# Side-chain changes in a minibinder against XisI

A methionine lies amid the exposed strands of the bacterial XisI protein, in a hydrophobic patch bordered by histidines, a tyrosine and charged side chains. A 65-residue minibinder is modelled against this surface.

Target sequence: MDTRATDREVIEKVLSEYAAIPYAHGNVDTVTVFDRESDHYLLMIVGSENGRRVHGCLVYIDRIGDKIWVQADGTERGMAPALVRAGIPAERIMLAFSSEGAYPYSDVLAA

Starting binder: RPPRLTRRQRRRYRRAARRLLRQEGGDPDAEVESILRVRDYVFVLFRNPDGRFAFVVLEVAPDDR

Modelled complex:
Amino acid sequence: MDTRATDREVIEKVLSEYAAIPYAHGNVDTVTVFDRESDHYLLMIVGSENGRRVHGCLVYIDRIGDKIWVQADGTERGMAPALVRAGIPAERIMLAFSSEGAYPYSDVLAA
Amino acid sequence: RPPRLTRRQRRRYRRAARRLLRQEGGDPDAEVESILRVRDYVFVLFRNPDGRFAFVVLEVAPDDR
Repeated sequence: MDTRATDREVIEKVLSEYAAIPYAHGNVDTVTVFDRESDHYLLMIVGSENGRRVHGCLVYIDRIGDKIWVQADGTERGMAPALVRAGIPAERIMLAFSSEGAYPYSDVLAA
Repeated sequence: RPPRLTRRQRRRYRRAARRLLRQEGGDPDAEVESILRVRDYVFVLFRNPDGRFAFVVLEVAPDDR
């Protein structure tokens, strides 16, 4: 599908913009992790606490079929609105971080 | 064009990531979905049989830098 490259560009741009925001907390790196072959796109936090390496997933986005799946989203403003602003239609965005299952972001906007 | 891991490096980091996942109580049936070097980190994404993901982060060995 020729939208795959466009979707990739949008997702990477949005995540890179978030990664550019400085976090003022200690020894913490914000790292983008892009697996373009499998269409996994992550924003990870890597740091040290009490001499031990720690990590967390702030954002995890998959491209599966013609949908963009937000598997994890710890951002204050939300990844789905950011993706819509960057050009992905809300009906193509699936929210999957709820224990109640996945649903399109367009359902949130219609409510 | 980020640096790619060689086949030997991928095998070594995959093994190390599996050991760490098991030490942390991860699912022994989890399979590696992605392994990528970013800066001085190697990120390994595992897919569990239930469809959920687990992450392991390793530091690039000094000899691989």

That methionine, target M44, shares the patch with V31, V33, L42 and V46, and the binder covers it with a three-stranded sheet. All structures and outcomes here are computational predictions, unconfirmed by experiment. Each round changes the running best binder and is compared with it.

## Round 1: Y to Q at position 41, V to R at position 57

With these changes, the target is predicted to find the binder a looser partner. Beforehand, Y41 on the binder's second strand hydrogen-bonds to target D29 and covers V31 and V46, while V57 on its third strand meets target V46 and H55. The variant cannot be placed reliably. Polar groups may suit these valines poorly, but neither change is isolated.

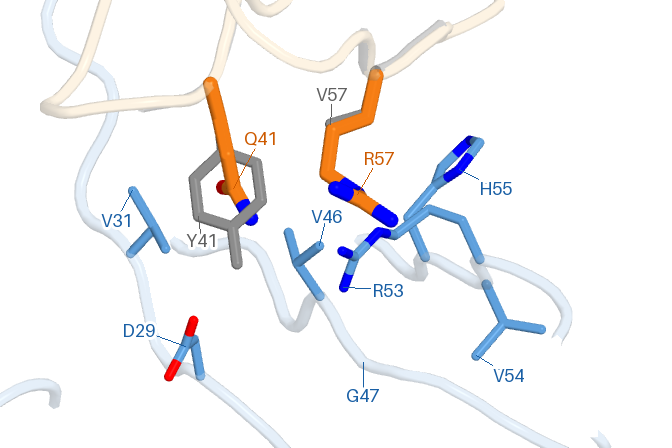
Y to Q at 41 and V to R at 57, overlaid on the earlier pose near target D29, V31, V46 and H55, with old side chains gray, new ones orange and target residues blue. Only one of the repeated predictions is pictured each time, with dashes for its possible hydrogen bonds; the discussion ignores those that don't recur across predictions.

## Round 2: F to P at position 53

The predicted call on proline here is greatly enhanced binding, and the change is carried forward. Both residues rest against target Y60 from the third strand. Binder R47 gains a hydrogen bond to that tyrosine, while binder E33 loses its packing with target H40. The compact proline may make room for the arginine or favorably restrict the backbone.

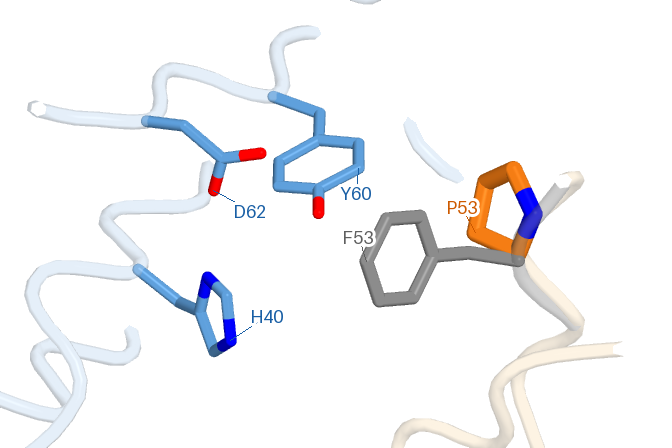
F to P at 53, with target H40, Y60 and D62.

## Round 3: Y to A at position 41, E to G at position 59

Swap in this pair and the binder ends up far weaker in the prediction. The changes remove the ring that meets target D29, V31 and V46, along with the third strand's salt bridge to target R53. No dependable pose emerges, and either loss could be responsible, as could glycine's flexibility within a strand.

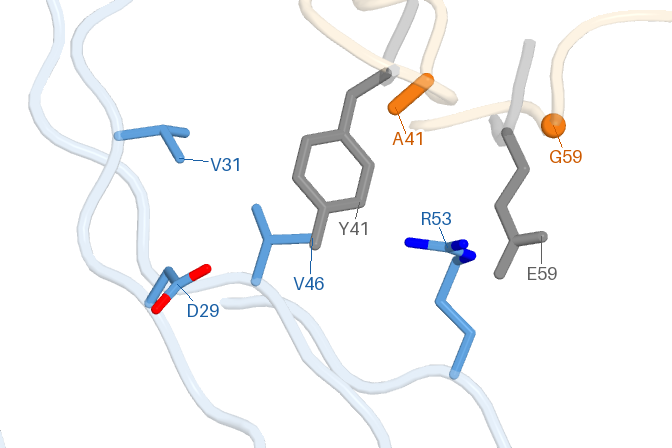
Y to A at 41 and E to G at 59, with target D29, V31, V46 and R53.

## Round 4: V to S at position 57

The serine variant is computed to bind far more weakly than the running best. Binder V57 sits against target H55, whereas serine only grazes target V46, R53 and H55. Binder F55 also loses its backbone hydrogen bond to target H55. A small polar residue probably leaves this spot underfilled, and new packing along the first strand does not compensate.

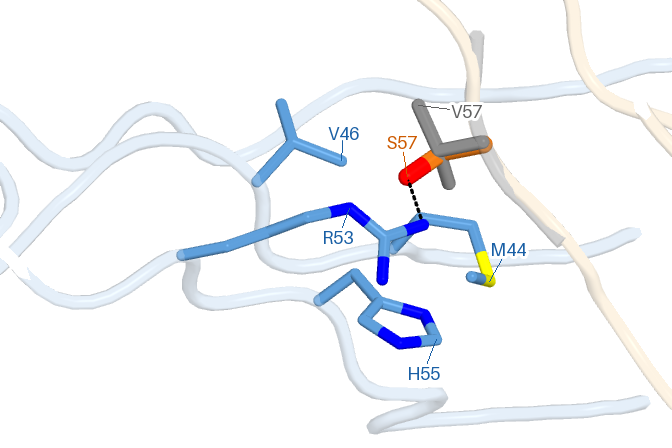
V to S at 57, with target M44, V46, R53 and H55.

## Round 5: Y to W at position 41

For tryptophan here, the modelled call is weakened binding. It keeps contact with target V46 and reaches R53, but gives up tyrosine's contact with target V31 and hydrogen bond to D29. Binder R47 gains a salt bridge to target D62. An aromatic ring alone seems insufficient, so tyrosine's size or hydroxyl may matter.

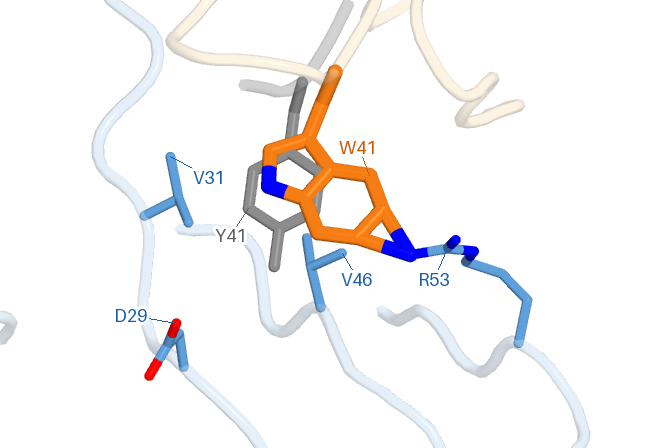
Y to W at 41, with target D29, V31, V46 and R53.

## Round 6: L to E at position 20, V to Q at position 56

Checked computationally, this pair looks like an upgrade, and both changes are kept. Position 20, in the binder's helix, has no lasting target contact with either residue, and position 56 only brushes target H55 before and after. Binder L36 gains contact with target V33, while binder F55 loses target Y60. These contacts do not explain the gain.

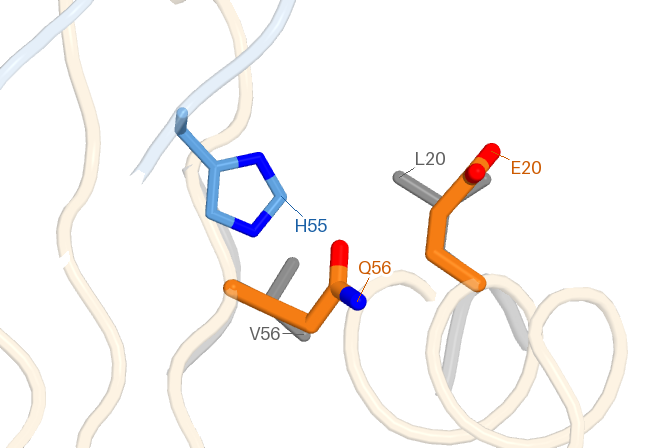
L to E at 20 and V to Q at 56, with target H55.

## Round 7: E to S at position 33

Given serine here, the target is expected to find the binder an essentially unchanged partner, so glutamate stays. This first-strand position loses its hydrogen bond to target H40, but binder S34 picks one up, and binder R47 pairs with target D62. These new contacts may offset the loss.

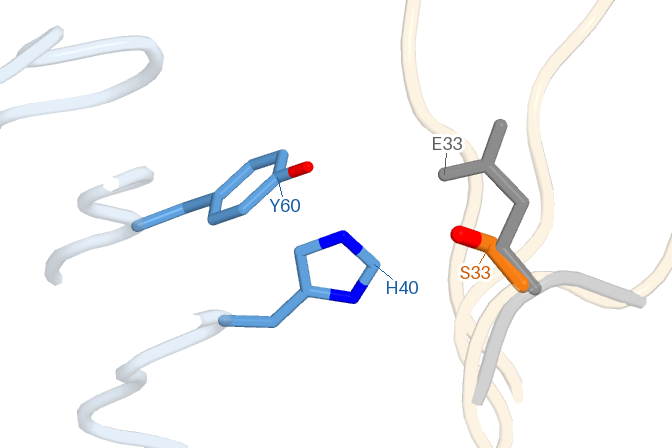
E to S at 33, with target H40 and Y60.

## Round 8: E to W at position 33, R to F at position 47

The prediction for these aromatics is sharply reduced binding. Tryptophan retains a hydrogen bond to target H40. On the second strand, phenylalanine trades arginine's hydrogen bond to target Y60 for packing against that same histidine. Binder R4 also loses its salt bridge to target E37. The rings may crowd this polar edge, though their effects cannot be separated.

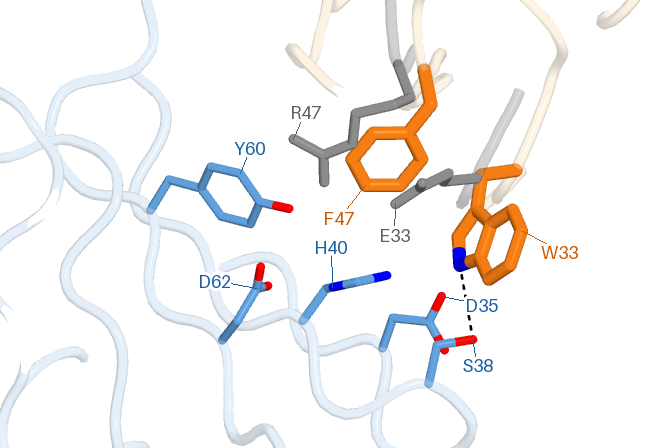
E to W at 33 and R to F at 47, with target H40, Y60 and D62.

## Round 9: S to A at position 34, L to I at position 45

Make these changes and the modelled binder ends up much weaker. On the first strand, alanine lacks the hydroxyl that bonds to target D35. On the second, leucine touches target H40 and Y60, while isoleucine touches H40 and L42. Binder E33 also loses its hydrogen bond to target H40. Lost polar contacts, altered branching or both could account for the drop.

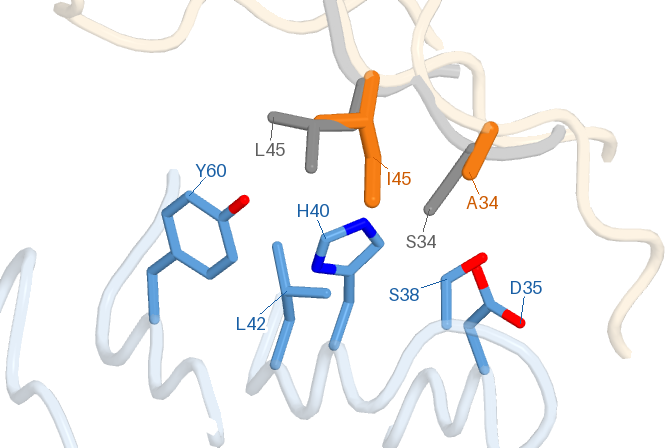
S to A at 34 and L to I at 45, with target D35, H40, L42 and Y60.

## Round 10: V to F at position 57

The phenylalanine variant is about level with the running best in predicted binding and is not kept. It retains valine's contacts with target V46 and H55, reaches V31 and M44, and adds a backbone hydrogen bond to R53. However, binder F43 loses target V31 and the first strand sheds some packing. Taken with serine, this suggests that hydrophobic cover matters, with valine supplying enough.

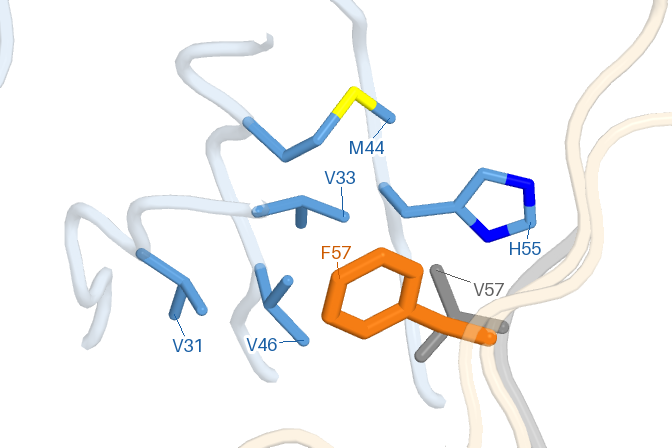
V to F at 57, with target V31, M44, V46 and H55.

## Round 11: L to R at position 36

For arginine here, the computed call is roughly unchanged binding, and leucine remains. Both first-strand residues lie against target V33 and D35. Arginine adds a hydrogen bond to the backbone of target F34, while binder S34 loses packing with target D35. Arginine's long aliphatic stem plausibly stands in for leucine.

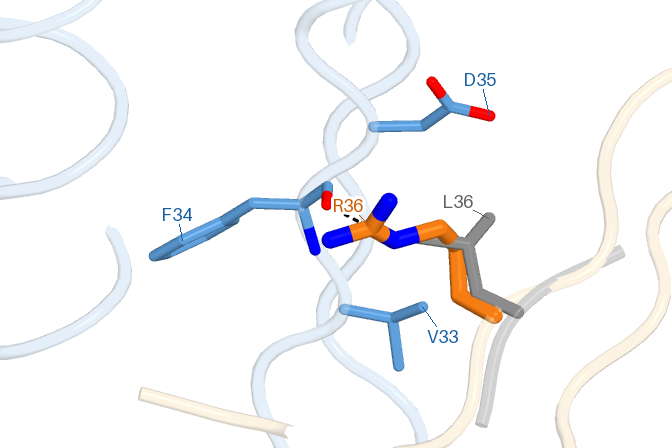
L to R at 36, with target V33, F34 and D35.

## Round 12: F to V at position 55

In the model, valine looks like an upgrade, and it joins the running best. This third-strand position keeps target L42 and M44, exchanges C57 for Y60, and loses its backbone hydrogen bond to H55. Binder L45 now reaches target L42, binder P53 reaches target Q71, and binder R47 switches from target Y60 to a salt bridge with D62. A smaller, strand-favoring residue may let its neighbors settle closer.

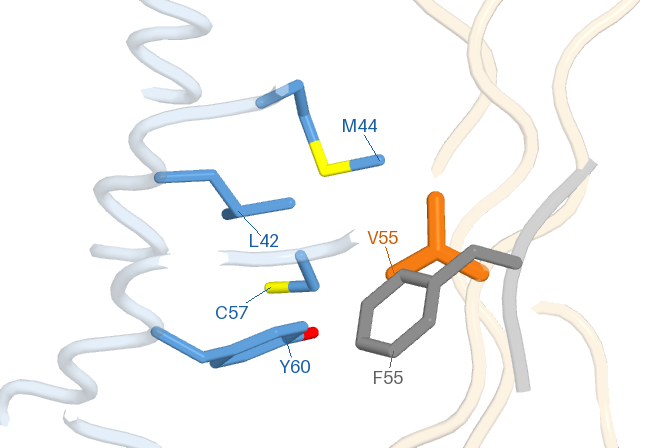
F to V at 55, with target L42, M44, C57 and Y60.

## Round 13: L to R at position 45

With arginine built in here, the target is predicted to find the binder a far looser partner. Leucine contacts target H40 and L42; arginine contacts H40 and Y60 and forms a salt bridge with D35. Meanwhile, binder R47 loses target D62 and binder P53 loses target Q71. The new charge pair apparently cannot repay the disruption around it.

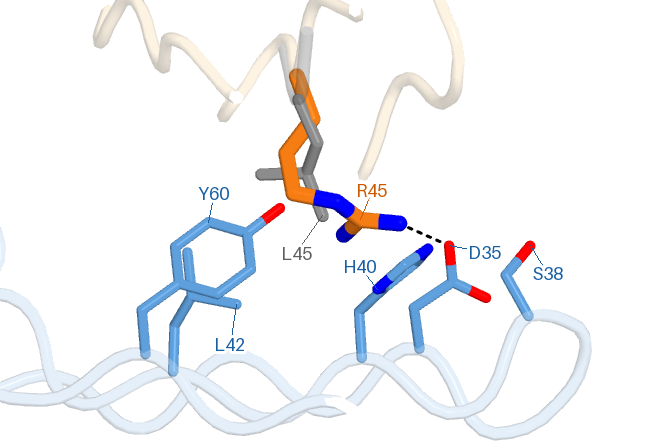
L to R at 45, with target D35, H40, L42 and Y60.

## Round 14: R to E at position 1, R to H at position 39

The predicted call on these loop changes is little effect on binding, and neither is kept. Binder position 1 has no persistent target contact either way. Binder R39 only skims target D29, T30 and V31, and histidine holds no stable contact, so there is probably little to lose.

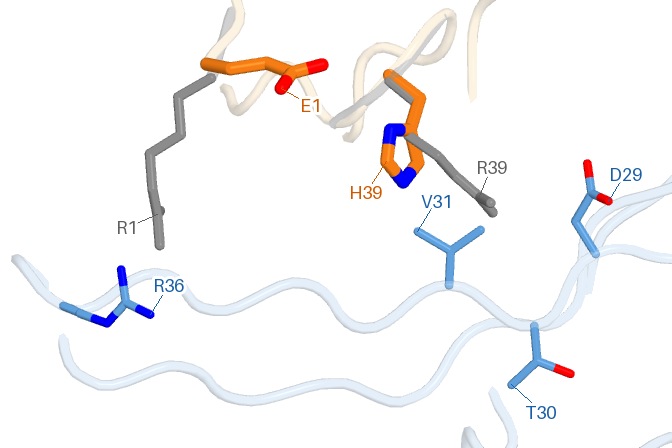
R to E at 1 and R to H at 39, with target D29, T30, V31 and R36.

## Round 15: R to M at position 4, E to S at position 33

Swap in both and the binder is expected to end up weaker. Methionine loses the salt bridge from the binder's N-terminal loop to target E37, and serine loses the hydrogen bond to target H40. Serine alone is neutral in round 7, which points toward the arginine, although that comparison uses an earlier design.

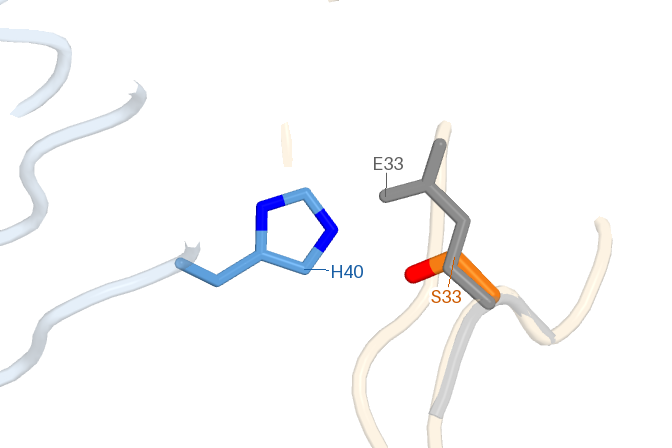
E to S at 33, with target H40.

## Round 16: P to Y at position 53

The tyrosine variant is a weaker predicted binder than the running best. It keeps proline's contacts with target Y60 and Q71 and adds C57 and A72, so contacts alone do not explain the decline. Proline outperforms both aromatics tried here, consistent with a benefit from compactness or backbone restraint.

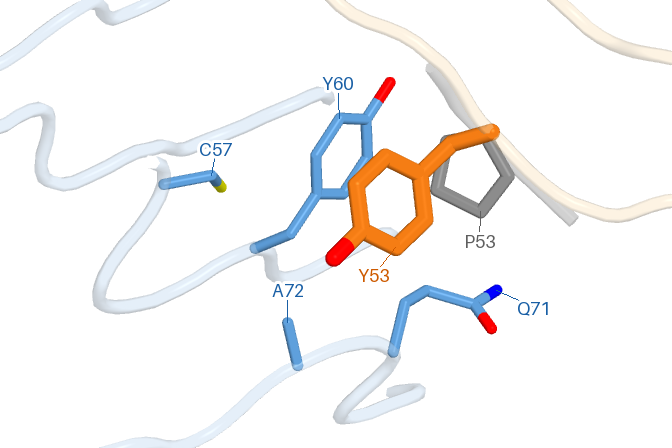
P to Y at 53, with target C57, Y60, Q71 and A72.

## The resulting design and what XisI wants

The overall best design: RPPRLTRRQRRRYRRAARRELRQEGGDPDAEVESILRVRDYVFVLFRNPDGRPAVQVLEVAPDDR

It carries L to E at position 20, F to P at position 53, F to V at position 55 and V to Q at position 56. It is predicted to bind far better than the start, with a confidently modelled interface.

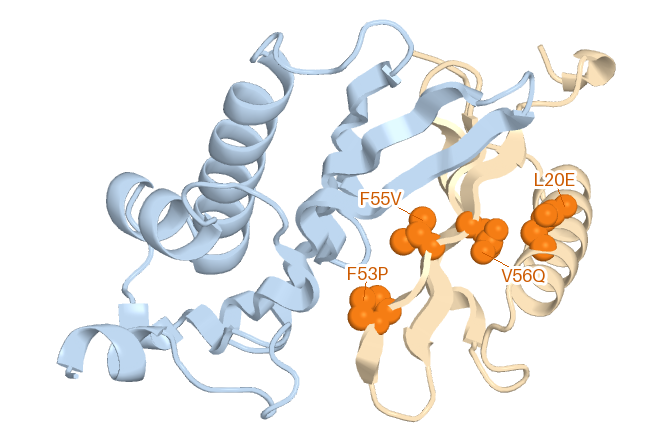
The final complex, with the target pale blue, the binder pale orange and side chains that differ from the start as orange spheres.

The predictions favor hydrophobic cover over target M44 and its neighbors, supplied by binder L36, V38, Y41, F43, L45, V55 and V57, though V38 and F43 are never varied. They prefer tyrosine at 41, leucine at 45, and compact proline and valine at 53 and 55. Position 57 accepts valine or phenylalanine, and 36 accepts leucine or arginine.

Around the rim, the favored design pairs binder R4, R47 and E59 with target E37, D62 and R53, respectively, and binder S34 with target D35. Support for these pairings comes from combined changes, so their individual worth is uncertain. The hydrogen bond from binder E33 to target H40 appears replaceable.

The predictions argue against serine at binder position 57, arginine at 45, tryptophan at 41 and bulky aromatics at 53. Added contacts alone are a poor guide on this surface, where a side chain seems to do best when it fills its place and leaves room for its neighbors.